# Substitutions in a minibinder for a Sphingomonas MPN domain-containing protein

The target is an MPN domain-containing protein from Sphingomonas.

Target sequence: MFGGLDHGDKEAMGIAYLGSERMLLGLRHVAGRHDSVTVPVARIARDAILMEASAVLIAHNHPDGDTRPSAADLSLTRRLAQGLAALDVMLLDHLILGSGSVVSLREHGLL

Starting binder sequence: SMSFLASVESGKGDEGTPKLKRSRRRFRRLLPNLVISLPPGPGMSPDIRRRFNRIFRKAARVSADDEEGVEEVLDELEDLLEDVRRRN

Co-folded model of the target and the binder:
């Protein structure tokens, strides 16, 4: 009964680290509990430096299928873009997947 | 002339022919599905990594005006996504 099994998270976030000509240098997944503010910007920045990435792309799904960015999505995007920019790393985009649709925060002027 | 990938990265969605706009939308739809579906870290096969890199290198070099070349990039990206999902 007490297992505290938190494996039921439906939200997944992928982080792609990209080099010159957008060569894929590495990829990480972050399992969340619908708590996007727990994504550690510093860890992403460190990984980008260690891999010598020039750009980072993040993508995640909303389990309910709604692609509208939440306030937490926007806050993470701003913090990550600022932190990466200080390291000369571009946050290429933040892409939100829903049921059959996608929202690009860059295309919508939110990045 | 601008490459297809540079066109996508510019964020100026209103520019270009209707076909180019559709191609950019298709790219933006396929990419996040791929990023979420790819196995992370040591789970990614060298074959998948090479295909990803080849596709993106093509996207970075093909002109946004080269409709056939852009279509090829998008088809390859979609094929990669399908293969990744099948392995999952």
């Amino acid at each position: 009964m007490f297992g505290g099994l938190d494996h039921g998270d439906k939200e997944a976030m992928g982080i792609a680290y990209l080099g010159s000509e957008r060569m894929l240098l590495g990829l990480r997944h972050v399992a969340g509990r619908h708590d996007s503010v727990t994504v550690p910007v510093a860890r992403i920045a460190r990984d980008a430096i260690l891999m010598e990435a020039s750009a980072v792309l993040i993508a995640h799904n909303h389990p309910d299928g709604d692609t509208r960015p939440s306030a937490a999505d926007l806050s993470l995007t701003r913090r990550l873009a600022q932190g990466l920019a200080a390291l000369d790393v571009m946050l290429l985009d933040h892409l939100i997947l829903g049921s059959g649709s996608v929202v690009s925060l860059r295309e919508h002027g939110l990045l | 002339s601008m490459s297809f990938l540079a066109s996508v990265e510019s964020g100026k969605g209103d520019e270009g022919t209707p076909k180019l706009k559709r191609s950019r939308r298709r790219f933006r739809r396929l990419l996040p599905n791929l990023v979420i579906s790819l196995p992370p870290g040591p789970g990614m096969s060298p074959d998948i990594r090479r295909r990803f890199n080849r596709i993106f290198r093509k996207a970075a070099r093909v002109s946004a005006d080269d409709e056939e070349g852009v279509e090829e990039v998008l088809d390859e990206l979609e094929d990669l996504l399908e293969d990744v999902r099948r392995r999952n």

All structures and binding outcomes here are computed predictions, not measurements.

## Proline 40 to arginine

The binder's Pro40 sits in a loop against the target's Leu27, Arg28 and His29. What does changing it to arginine do?

The candidate ranks far lower than the starting design, which remains the running best. It cannot be placed reliably on the target, perhaps because this loop needs proline's compact, rigid ring.

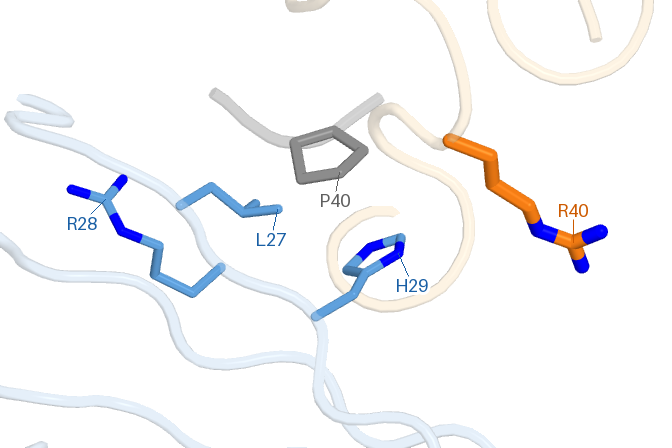
Proline 40 to arginine, overlaid on the earlier pose, with the old side chain gray, the new one orange and target Leu27, Arg28 and His29 blue. Throughout, dashed lines are the polar contacts of just the one model drawn; some don't hold up in repeat predictions, and the text doesn't count them.

## Arginine 28 to glutamate and arginine 29 to lysine

In the binder's second helix, Arg28 forms a salt bridge with target Glu107, and Arg29 rests on target Val102. How do glutamate at 28 and lysine at 29 fare together?

Predicted binding is greatly reduced, and no clear binding geometry emerges. Repulsion between the new glutamate and Glu107 is plausible, but the lysine may also contribute.

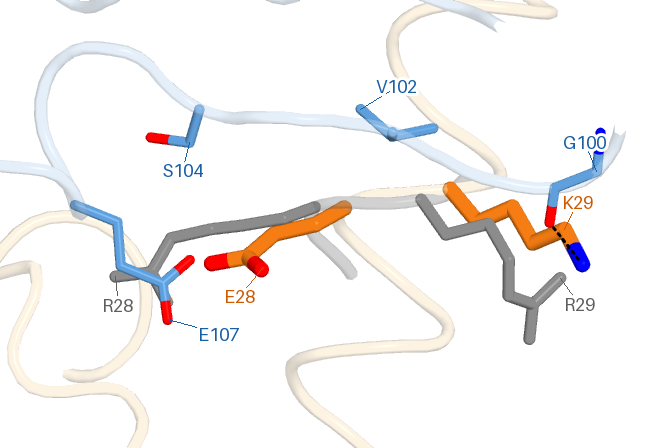
Arginine 28 to glutamate and arginine 29 to lysine, with target Gly100, Val102, Ser104 and Glu107.

## Arginine 49 to lysine

Arg49, in the binder's third helix, hydrogen-bonds to the backbone of target Leu24. What happens with lysine here?

The candidate ranks lower, and its contacts are uncertain. Lysine keeps the charge, so arginine's reach and hydrogen-bonding geometry may be what matters.

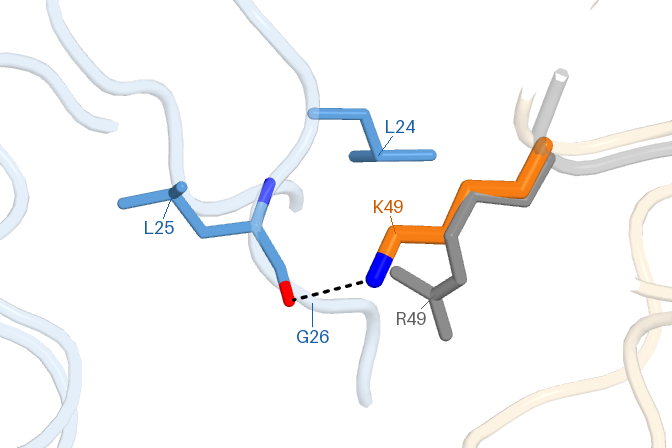
Arginine 49 to lysine, with target Leu24, Leu25 and Gly26.

## Valine 35 to tryptophan

Val35, in the binder's second helix, lies against target Gly14 and Ala59, and its backbone hydrogen-bonds to target His29. How does tryptophan compare?

The predicted effect is negative, with no dependable placement. The small target residues probably form a shallow hollow that accommodates valine more easily than a bulky double ring.

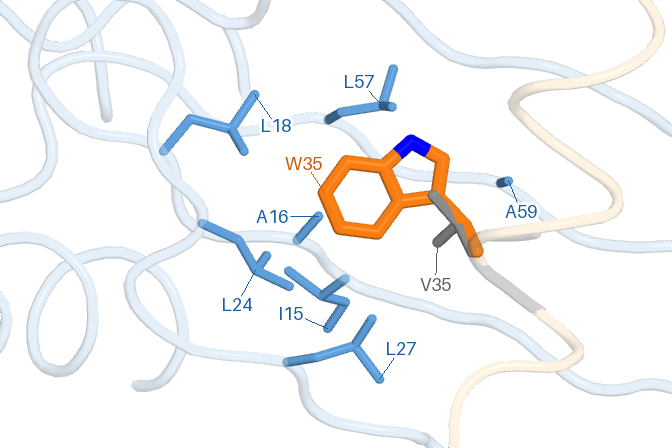
Valine 35 to tryptophan, overlaid on the earlier pose, with target Ile15, Ala16, Leu18, Leu24, Leu27, Leu57 and Ala59.

## Isoleucine 36 to valine

The neighboring binder residue, Ile36, contacts target Ala59, His60 and Leu97. What follows from substituting valine?

This candidate is expected to be a weaker binder, and its position on the target is unresolved. Valine is one carbon smaller and may leave this largely nonpolar patch underfilled.

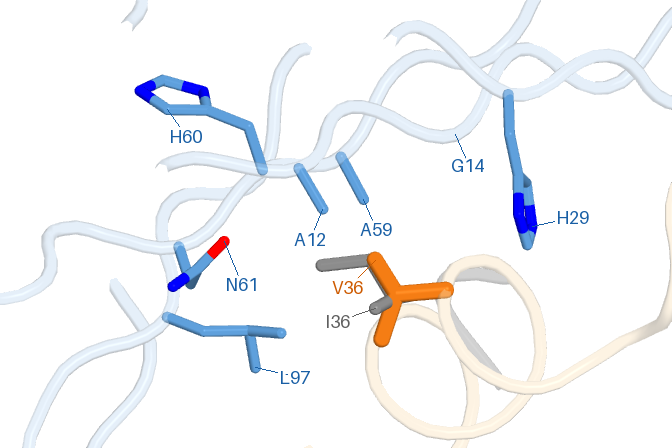
Isoleucine 36 to valine, with target residues including Ala59, His60 and Leu97.

## Leucine 38 to methionine

In the binder's loop, Leu38 leans on target Leu27 and hydrogen-bonds through its backbone to target His29. What does methionine do here?

Predicted binding is improved, and the candidate becomes the running best, carrying Met38 forward. Methionine makes the same contacts, so these do not explain the gain, though its flexible chain may settle more comfortably against Leu27.

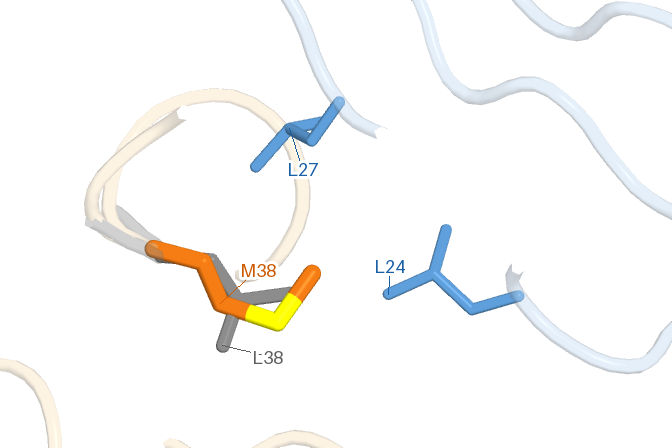
Leucine 38 to methionine, with target Leu24 and Leu27.

## Asparagine 53 to glycine

Asn53, in the binder's third helix, touches target Met23 and hydrogen-bonds to the backbone of target Leu24. Where does a candidate with glycine rank?

It ranks far lower and has no trustworthy bound structure. Glycine lacks a side chain for either interaction, and it may also loosen the helix.

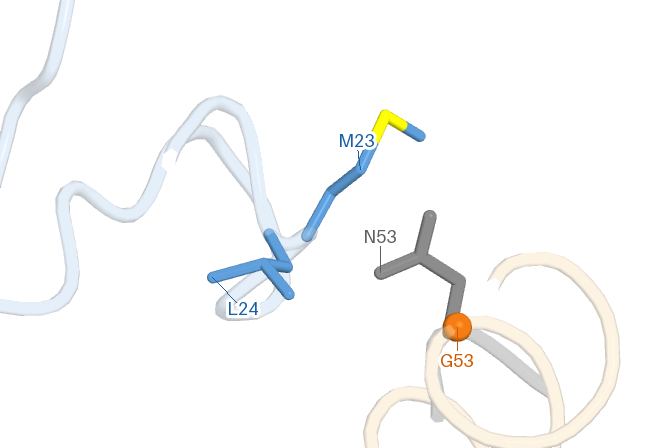
Asparagine 53 to glycine, overlaid on the earlier pose, with target Met23 and Leu24.

## Glutamate 9 to arginine and arginine 28 to glutamine

Glu9, in the binder's first helix, forms a salt bridge with target Arg22 and touches target Leu92, while binder Arg28 pairs with target Glu107. What if position 9 becomes arginine and position 28 glutamine?

The predicted effect is strongly negative, and the interface is left undefined. Neither salt bridge can survive these substitutions, a likely cause, although this candidate cannot separate their effects.

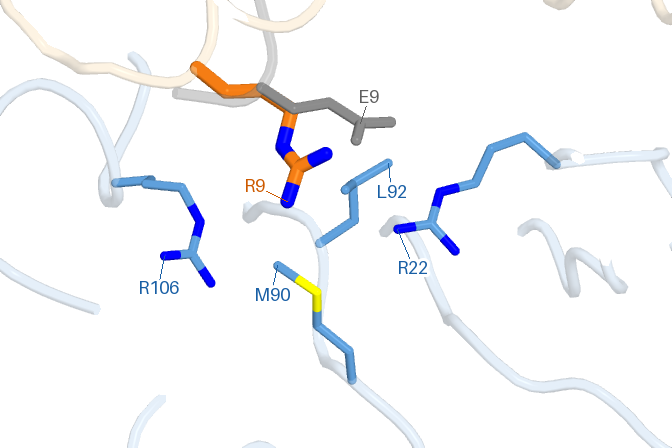
Glutamate 9 to arginine, with target Arg22, Met90, Leu92 and Arg106.

## Methionine 44 to phenylalanine

The binder's loop residue Met44 nestles against target Leu24 and Leu27. How does phenylalanine fare in its place?

A much weaker binder is expected, with no reliable fit to the target. Both residues are nonpolar, which suggests that shape matters: a rigid ring may not follow the leucines as methionine does.

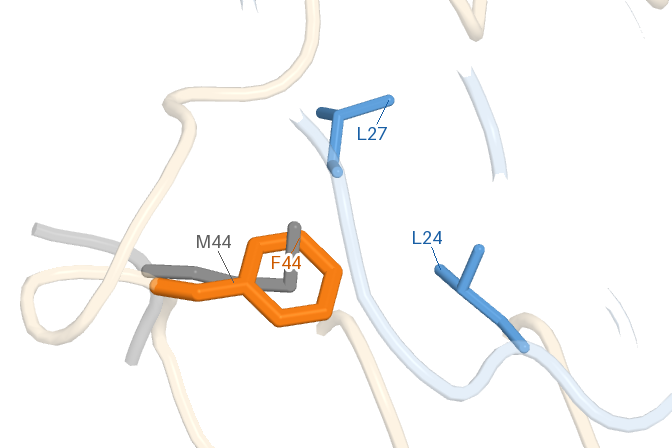
Methionine 44 to phenylalanine, with target Leu24 and Leu27.

## Asparagine 33 to aspartate

In the running best, Asn33 of the second helix only grazes target Leu97. What is the effect of aspartate?

Predicted binding is reduced, and the placement becomes uncertain. So light a contact explains little, though a charge beside a nonpolar surface could be costly.

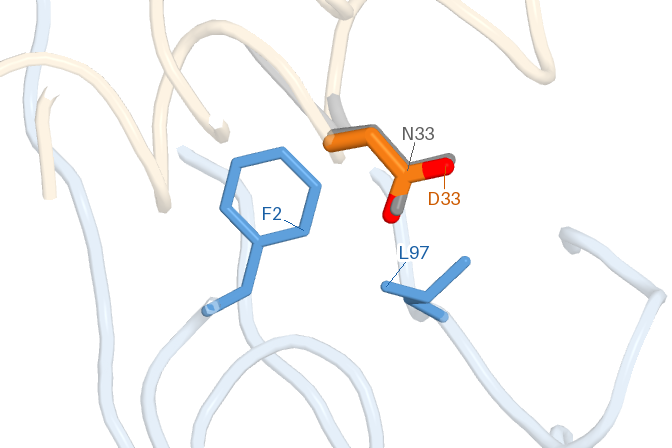
Asparagine 33 to aspartate, with target Phe2 and Leu97.

## Phenylalanine 52 to proline and arginine 57 to glutamate

In the binder's third helix, Phe52 rests on target Leu24, and Arg57 forms a salt bridge with target Glu21. What comes of proline at 52 with glutamate at 57?

The candidate ranks lower, without a well-defined complex. Proline may distort the helix and glutamate may repel Glu21, so either or both could be responsible.

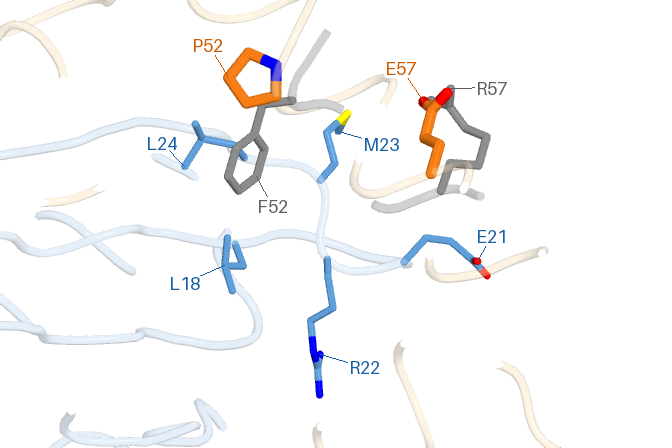
Phenylalanine 52 to proline and arginine 57 to glutamate, with target Leu18, Glu21, Arg22, Met23 and Leu24.

## Arginine 61 to aspartate

Arg61, in the binder's third helix, pairs with target Glu21 in the starting design but has no consistent target partner in the running best. What happens when it becomes aspartate?

The predicted effect is negative. Aspartate also makes no lasting contact, so contacts offer no explanation. Longer-range repulsion from Glu21 or a less stable helix is possible.

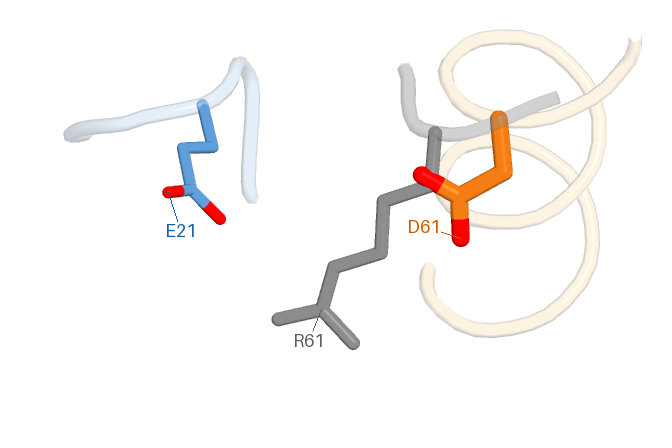
Arginine 61 to aspartate, with target Glu21.

## Methionine 44 to glutamate and phenylalanine 52 to leucine

The binder's Met44 and Phe52 both contact target Leu24, and Met44 also reaches target Leu27. How does a candidate with glutamate at 44 and leucine at 52 compare?

Predicted binding is sharply reduced, and new contacts cannot be assigned with confidence. A charge against the leucines and a smaller side chain at 52 could each erode nonpolar packing, but neither is tested alone.

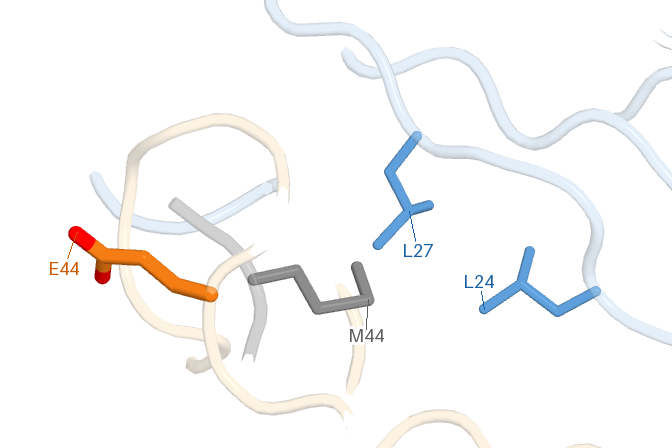
Methionine 44 to glutamate, with target Leu24 and Leu27.

## Proline 40 to tryptophan

In the running best, the loop's Pro40 lies against target Arg28 and His29. What does tryptophan do here?

The candidate ranks far lower and finds no settled position. Arginine and tryptophan differ chemically, yet both are large and both release proline's backbone constraint, suggesting a need for compactness or rigidity.

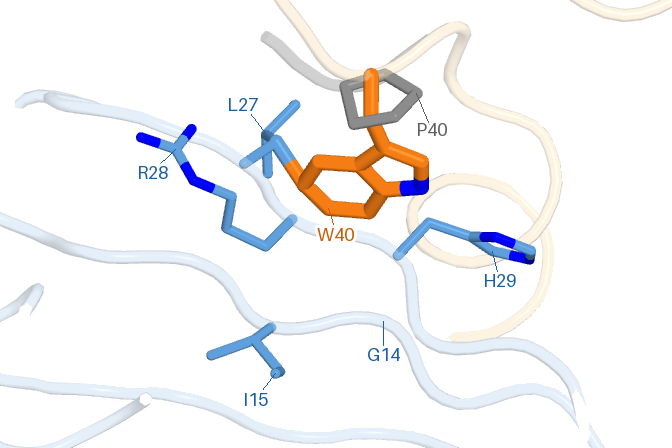
Proline 40 to tryptophan, with target Gly14, Ile15, Leu27, Arg28 and His29.

## Proline 32 to lysine

Pro32, in the binder's second helix, sits among target Leu95, Leu97 and Val102. What follows if it becomes lysine?

This is expected to be a far weaker binder, and its bound arrangement is unclear. A long, charged side chain probably fits poorly into this nonpolar patch.

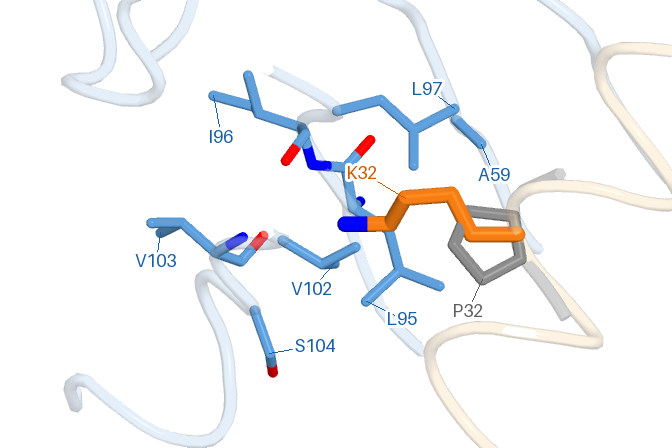
Proline 32 to lysine, overlaid on the earlier pose, with target residues including Leu95, Leu97 and Val102.

## Glycine 13 to serine and phenylalanine 56 to methionine

Gly13, in a binder loop, brushes target Glu107, and Phe56, in the binder's third helix, just reaches target Arg22. How do serine at 13 and methionine at 56 fare together?

The candidate ranks far higher and becomes the running best, with both substitutions carried forward. Ser13 rests against Glu107, while Met56 lightly touches target Glu21 and Arg22. Closer loop contact or a more adaptable side chain at 56 might help, but these modest changes hardly explain so large a gain, and neither can be credited alone.

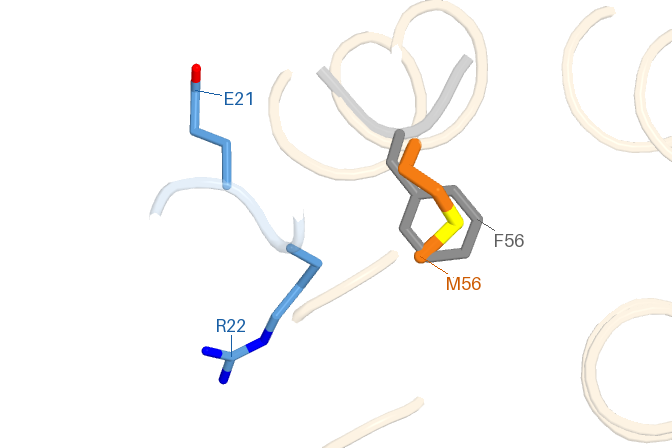
Phenylalanine 56 to methionine, with target Glu21 and Arg22.

## Proline 32 to alanine

The binder's Pro32 still contacts target Leu95, Leu97 and Val102. What does alanine do in its place?

The predicted effect is positive, making this the running best. Ala32 keeps Leu95 and Leu97 but loses Val102. Elsewhere, binder Arg28 gains contact with target Leu95 and binder Ile36 with target His60, while binder Pro40 loses target Leu27. Together with the lysine result, this suggests a site for a small nonpolar residue, where alanine may let the helix seat better.

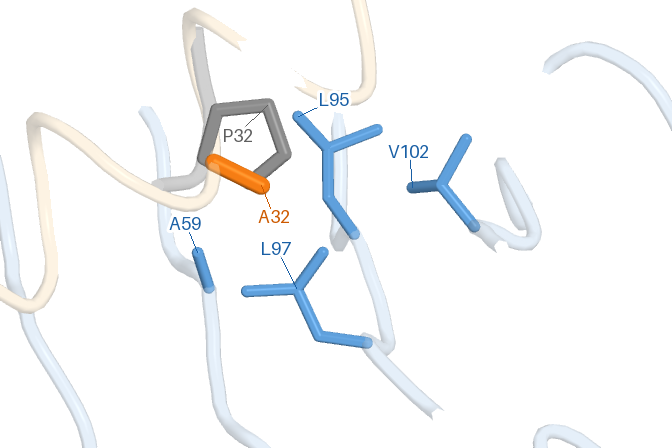
Proline 32 to alanine, with target Ala59, Leu95, Leu97 and Val102.

## Glutamate 9 to arginine

The binder's Glu9 still pairs with target Arg22 and touches target Leu92. What happens when arginine here is the only substitution?

Predicted binding is reduced, so Glu9 stays. Arg9 places a positive charge near Arg22, probably turning attraction into repulsion. New contacts from binder Ile36 to target Asn61 and from binder Asn53 to target Leu24 do not compensate. The larger drop seen alongside arginine 28 to glutamine hints that binder Arg28 matters too, although the running best has changed since then.

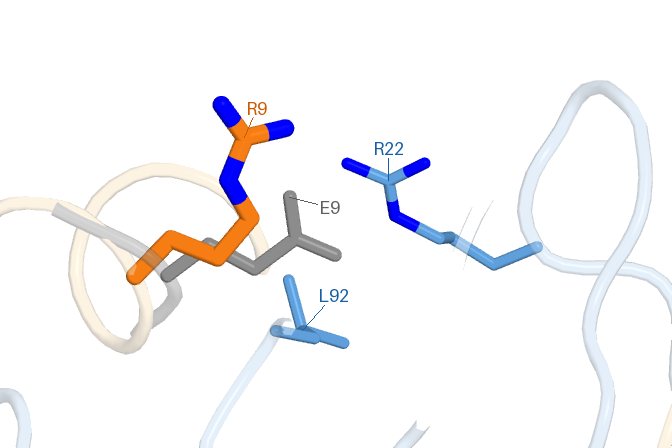
Glutamate 9 to arginine, with target Arg22 and Leu92.

## The overall best design

The best candidate combines leucine 38 to methionine, glycine 13 to serine, phenylalanine 56 to methionine and proline 32 to alanine. It ranks far higher than the start, and its interface is predicted with confidence.

Final binder sequence: SMSFLASVESGKSDEGTPKLKRSRRRFRRLLANLVISMPPGPGMSPDIRRRFNRIMRKAARVSADDEEGVEEVLDELEDLLEDVRRRN

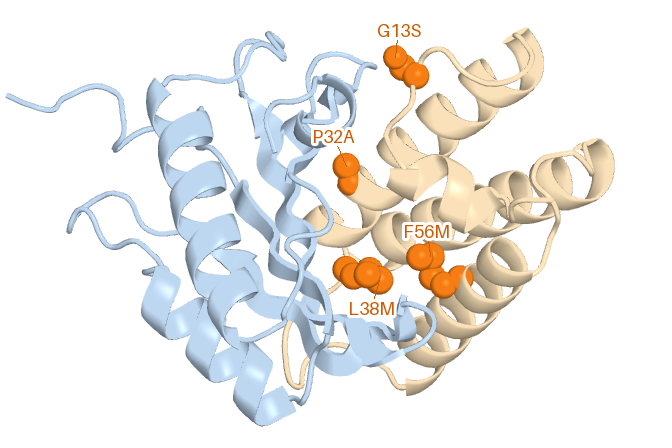
The final complex, with the target pale blue, the binder pale orange and side chains that differ from the start as orange spheres.

## What this target wants from a binder

The predictions favor closely sized nonpolar side chains on the binder's second helix: alanine at 32 against target Leu95 and Leu97, valine at 35 over target Gly14, Ala16 and Ala59, and isoleucine at 36 against target Ala59, His60 and Leu97. In the following loop they favor proline at 40 and flexible methionines at 38 and 44, beside target Leu27. The binder's backbone adds hydrogen bonds from positions 35, 36 and 38 to target His29, and from Gly41 to target Leu27.

Around this core, the predictions favor binder Glu9 opposite target Arg22, binder Arg28 opposite target Glu107, and binder Phe52 and Asn53 at target Leu24, though Arg28 and Phe52 are varied only in paired substitutions. The binder's Ser13 and Met56 are supported as a pair. Its Arg49 and Arg61 outrank the replacements tried, despite lacking firm contacts in the final interface.

On the binder, the predictions disfavor bulky replacements at 35, 40 and 44, trimmed side chains at 36 and 53, charges facing nonpolar patches, and charge reversals at salt bridges.